Designing a nanobody against a Nocardia MoaD/ThiS family protein

The target, a MoaD/ThiS family protein from Nocardia (possibly one domain of it): MTTVTFTVPPSWNTETPMTELSCEATTVGEALTWFCDRYPVLQKRFMTDDRRIAAWALVCLNHIDVRTLHGLDTPITHPGSEIQLLAALMGG

The starting nanobody, numbered sequentially rather than by an antibody scheme: QLQLVESGGGLVQAGGSLRLSCTASGSAYRMGWFRQGPGKEREFVAYITTKSGITYYADSVKGRFTISRDNAKNTLYLQMNSLKSEDTAVYYCAAIVLGEHPYEVWGKGTRVTVSS

Every structure and binding outcome here is a computed prediction, and none is measured.

1. Q: Is R30L/Y47F/Y56W/G99H predicted to be affinity-enhancing, affinity-reducing or affinity-neutral? A: Affinity-reducing, so the starting nanobody remains the working design. Before the edits, binder Arg30 hydrogen-bonds to the backbone of target Ala57 and forms a salt bridge with target Asp65, while binder Tyr47 rests on target Ala55. Leucine's side chain can form neither of arginine's bonds, which may matter, but the candidate cannot be placed reliably and no single edit can be blamed.

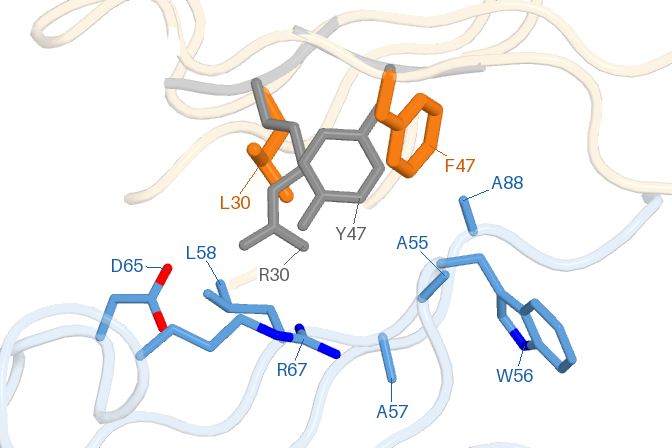
R30L and Y47F are overlaid on the earlier pose near target Ala55, Ala57 and Asp65, with old side chains gray, new ones orange and target residues blue. In every panel, a dashed line is a polar contact in that particular model; a bond that most other predictions lack is treated as absent in the text.

2. Q: Should Y29R/E100S/P102L/E104L be considered a downgrade from the working design? A: Yes, a predicted downgrade. Binder Tyr29 originally hydrogen-bonds to target Asp65, binder Pro102 lies against target Gln84, and binder Glu104 bonds to the backbone of target Ala88 and Leu89. Disturbing all these at once may be too much, though the new arrangement is too uncertain to tell.

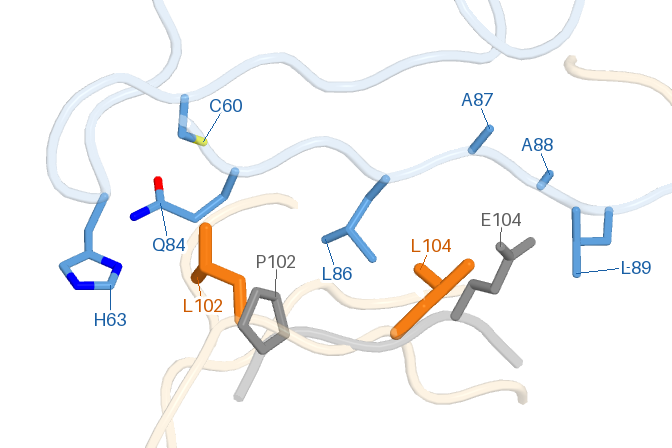
E104L and P102L are shown with target Gln84, Leu86, Ala88 and Leu89.

3. Q: What's the likely effect of Y47W? A: Likely no real change, and Tyr47 stays. Where tyrosine leans on target Ala55, tryptophan hydrogen-bonds to its backbone. Binder Pro102 gains contact with target Leu86 and binder Glu104 bonds to the backbone of target Ala87, while binder Arg30 loses its salt bridge. The gains may offset the loss, or the bridge may be worth little.

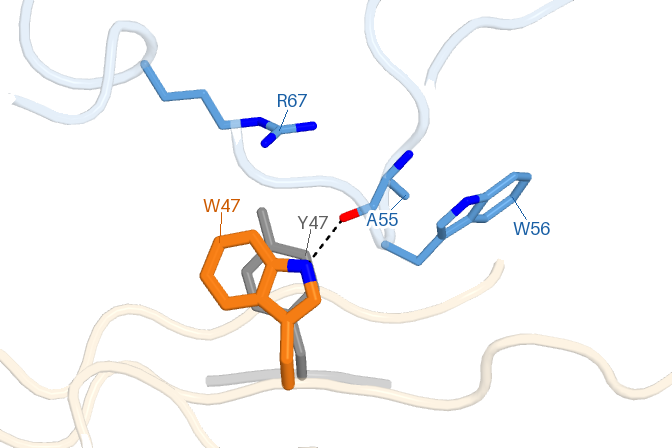
Y47W is shown with target Ala55, Trp56 and Arg67.

4. Q: Is R30W/Y47F/L98E/Y103L expected to bind less well than the working design? A: Yes, weaker binding is predicted. Binder Arg30 again gives up its polar end, and binder Leu98, which sits against target Leu58, becomes charged. A carboxylate is a poor partner for leucine, but without a dependable model of the complex that explanation is tentative.

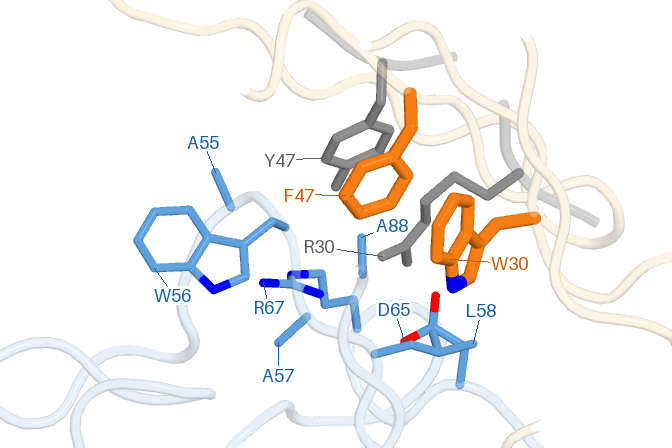
R30W and Y47F appear beside target Ala55, Ala57 and Asp65.

5. Q: Do the predictions class Y29R/R30K/P102L/E104D as enhancing, reducing or neutral for affinity? A: Reducing. R30K and E104D preserve charge but alter the reach of side chains that bond to the target's backbone, so geometry may count. However, binder Tyr29 and Pro102 are replaced too, and no trustworthy pose emerges to show which contacts survive.

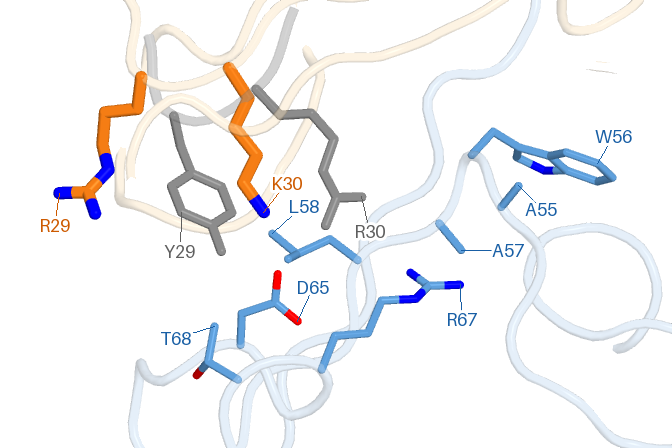
R30K and Y29R are overlaid on the earlier pose near target Ala57, Asp65 and Arg67.

6. Q: Is E104F a downgrade from the working design? A: No, a predicted upgrade, and it is carried forward. Glutamate's hydrogen bonds to the backbone of target Ala88 and Leu89 give way to a phenyl ring lying against target Leu86 and Ala88. Binder Trp106 stops packing against target Leu89, yet the exchange is favorable, suggesting that this nonpolar stretch prefers a hydrophobic cover to a charged partner.

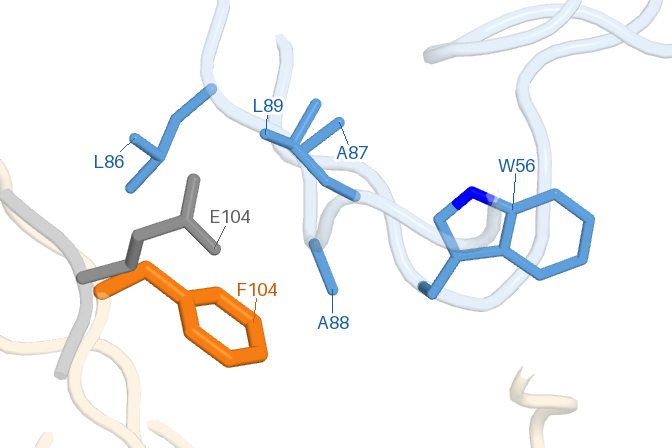
E104F is shown with target Leu86, Ala87, Ala88 and Leu89.

7. Q: What is R30Y/Y47F/P102L/F104E likely to do? A: Likely cause a large loss in binding. The candidate removes the ring just placed on target Leu86 and Ala88, along with the arginine that bonds to target Ala57. Both removals plausibly contribute, although where this binder would sit is unresolved.

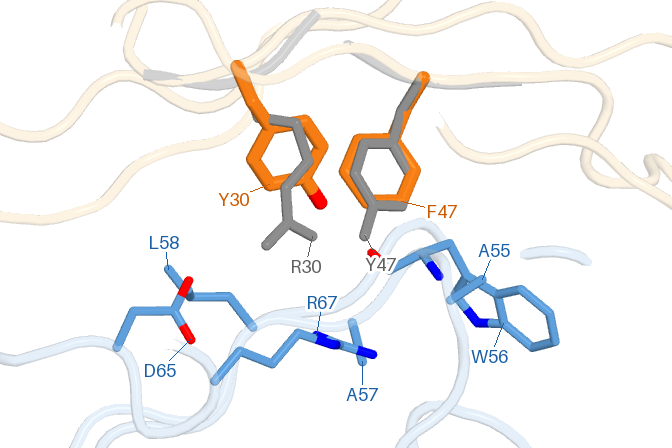
R30Y and Y47F are overlaid on the earlier pose near target Ala55, Trp56 and Ala57.

8. Q: Is weaker binding expected from R30M/I96V/G99L/P102L? A: Yes, far weaker binding is expected. Methionine lacks the hydrogen-bond donors of binder Arg30, and valine shortens binder Ile96, which contacts target Leu58 and Leu86. No reliable complex is available to check either idea, but keeping binder Phe104 is evidently not enough.

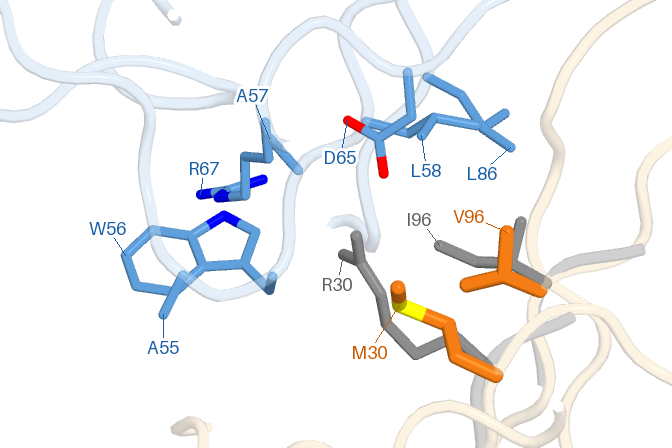
R30M and I96V are overlaid on the earlier pose near target Ala57, Leu58 and Leu86.

9. Q: Is R30L computed to enhance affinity, reduce it or leave it alone? A: To reduce it. Arginine's bonds to target Ala57 and Asp65 disappear, and leucine finds no lasting contact. A new hydrogen bond from binder Tyr47 to target Arg67 does not make up the difference. With the edit isolated, we can infer that Arg30's polar contacts outweigh any repulsion from the nearby positive charge of target Arg67.

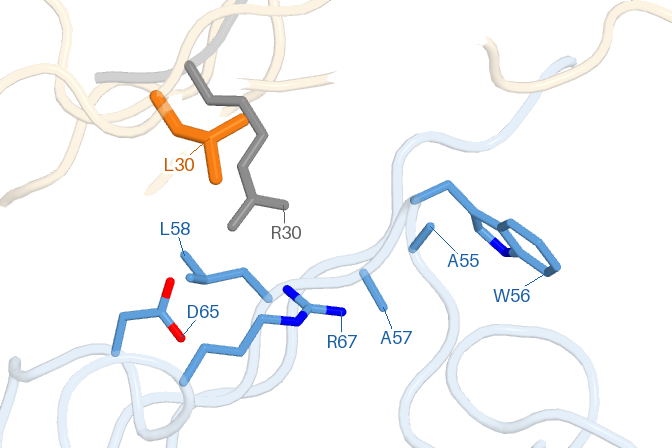
R30L appears beside target Ala57, Asp65 and Arg67.

10. Q: Should we regard R30I/T49Y/Y103T/F104A as a step down? A: Yes, a predicted step down. Binder Ile30 holds no steady contact, and binder Ala104 only grazes target Leu86, where phenylalanine packed. Binder Tyr49 brushes target Asp65 and Arg67, while binder position 103 remains marginal. The pose shifts, and binder Tyr47 now meets target Trp56. The losses at 30 and 104 are the likeliest causes, though neither is isolated here.

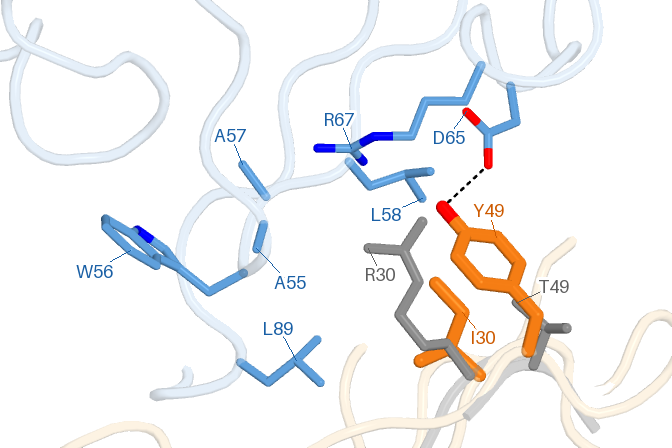
R30I and T49Y are shown with target Ala57, Asp65 and Arg67.

11. Q: What's the likely effect of Y29N? A: Likely a loss in binding. Binder Tyr29 both presses against target Asp65 and hydrogen-bonds to it. Asparagine can also donate a hydrogen bond, but this single edit leaves the binder's placement uncertain, suggesting that tyrosine's reach or ring surface matters.

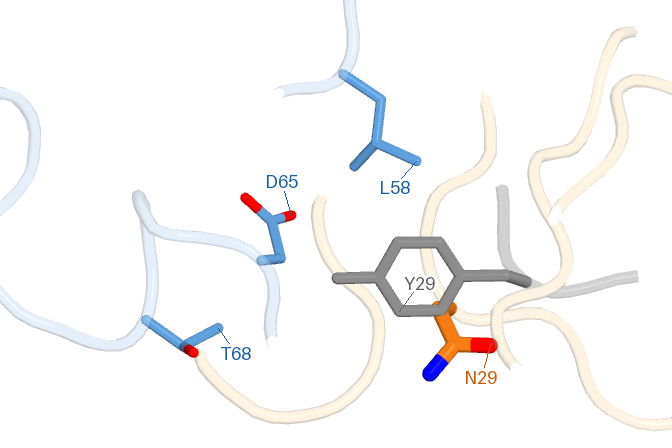
Y29N appears beside target Leu58, Asp65 and Thr68.

12. Q: Would E100L be expected to bind less well than the working design? A: No, comparable binding is predicted, and the edit is not kept. In the working design, binder Glu100 makes a backbone hydrogen bond to target Gln84, whereas leucine only skims target His63 and Gln84. Neither that bond nor the negative charge seems essential.

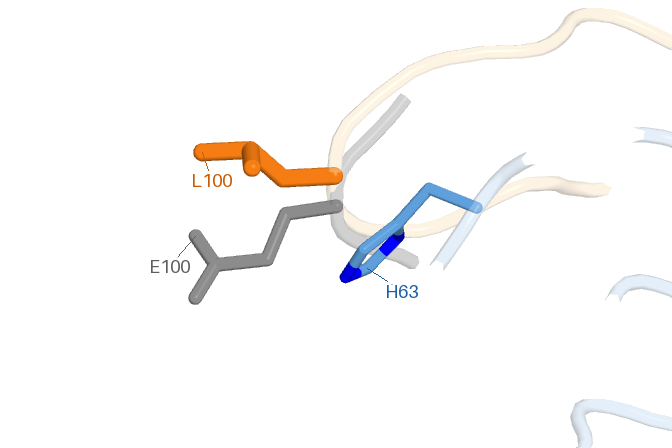
E100L is shown with target His63.

13. Q: How would we categorise G32E/T49Y/E100R/Y103T: affinity-enhancing, affinity-reducing or affinity-neutral? A: Strongly affinity-enhancing in the prediction, and it becomes the working design. Binder Thr49 had no stable contact, but Tyr49 reaches target Asp65, lying against it and forming a hydrogen bond. Binder Arg100 keeps the backbone bond to target Gln84, while binder Glu32 and Thr103 touch the target only lightly. Binder Arg30 loses its salt bridge and gains a bond to the backbone of target Ala55, and binder Pro102 meets target Leu58. Tyr49 is a tempting explanation, but it was also in candidate 10, so the credit belongs to the combination.

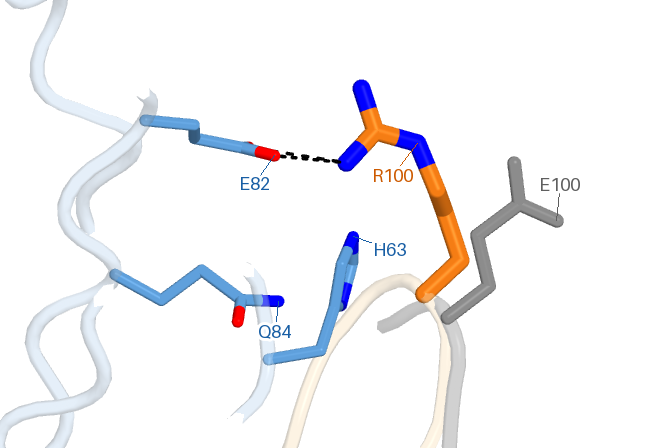
E100R appears beside target His63, Glu82 and Gln84.

14. Q: Does E32G/R100E/T103Y/F104E count as a downgrade? A: Yes, a large predicted downgrade. Binder Phe104 covers target Leu86, Ala87 and Ala88, whereas glutamate scarcely reaches the last two. The backbone bond to target Gln84 goes, as does the packing of binder Phe34, Tyr49 and Pro102 against target Met90, Asp65 and Leu58, respectively. This candidate is simply the starting nanobody with T49Y, so that tyrosine alone does not reproduce the gains.

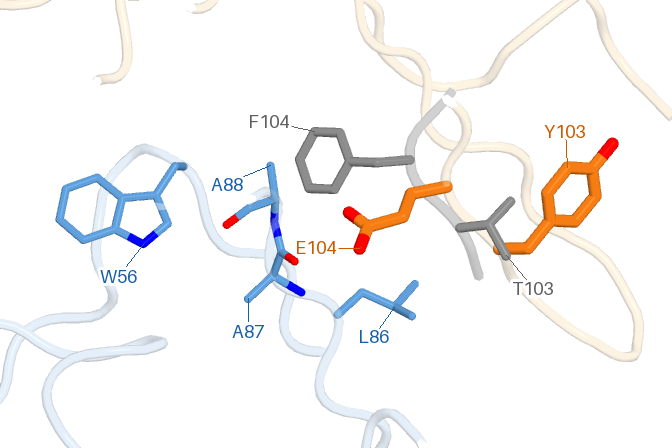
F104E and T103Y are shown with target Trp56, Leu86, Ala87 and Ala88.

15. Q: What is the probable result of Y56K? A: Probably no real change, so binder Tyr56 stays. Lysine rests on target Ala55 as tyrosine does, presumably through its hydrocarbon stem, so an aromatic ring seems unnecessary here. Binder Pro102 loses its packing against target Gln84 at no evident cost.

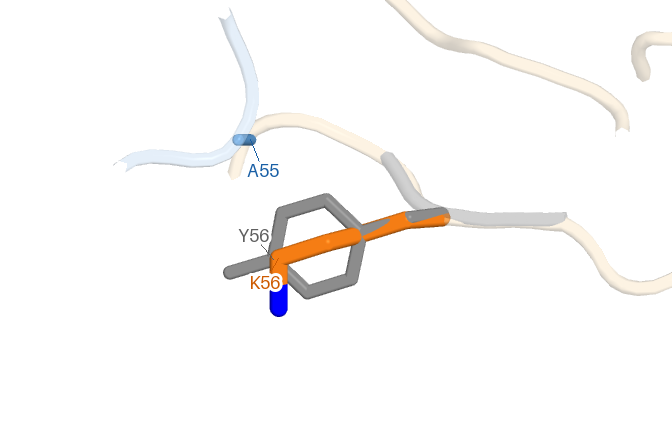
Y56K appears beside target Ala55.

16. Q: Is R30I/E32G/H101I/F104E predicted to bind less well than the working design? A: Yes, much weaker binding is expected. Binder Glu32 and His101 make only glancing contacts, but Arg30 bonds to the backbone of target Ala55 and Ala57, and Phe104 covers target Leu86 through Ala88. Losing those two side chains probably matters most, although the candidate yields no credible pose to inspect.

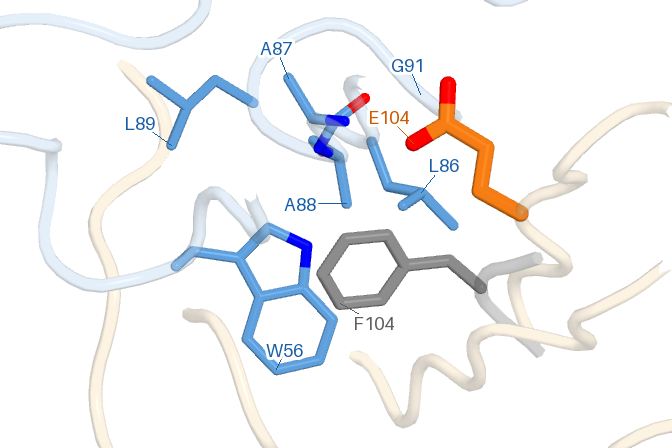
F104E is shown with target Leu86, Ala87, Ala88 and Leu89.

The best design overall is candidate 13, carrying G32E/T49Y/E100R/Y103T/E104F. It has a confidently modelled interface and is predicted to bind far better than the starting nanobody.

Its sequence is: QLQLVESGGGLVQAGGSLRLSCTASGSAYRMEWFRQGPGKEREFVAYIYTKSGITYYADSVKGRFTISRDNAKNTLYLQMNSLKSEDTAVYYCAAIVLGRHPTFVWGKGTRVTVSS

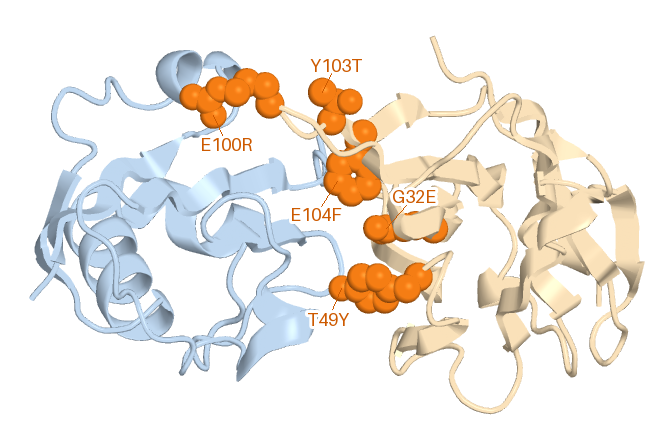
The whole final complex is shown with the target pale blue, the binder pale orange and the side chains that differ from the start as orange spheres.

What, then, does this target want? The predictions favor hydrophobic cover for the target strand from Leu86 to Ala88, with phenylalanine rather than glutamate at binder position 104. They favor arginine at binder position 30, apparently more for its bonds to the target's backbone than for a salt bridge, which the best design lacks. Beside target Asp65 they favor binder Tyr29, joined by Tyr49 in combination with Glu32, Arg100 and Thr103.

Binder Phe34, Phe44, Ile96, Pro102 and Trp106 supply further nonpolar packing, though none is tested alone. Binder positions 47, 56 and 100 each tolerate the one substitution tried there in isolation. The predictions argue against making position 30 hydrophobic, shortening Tyr29 to asparagine, returning glutamate to 104, or replacing several established contacts at once.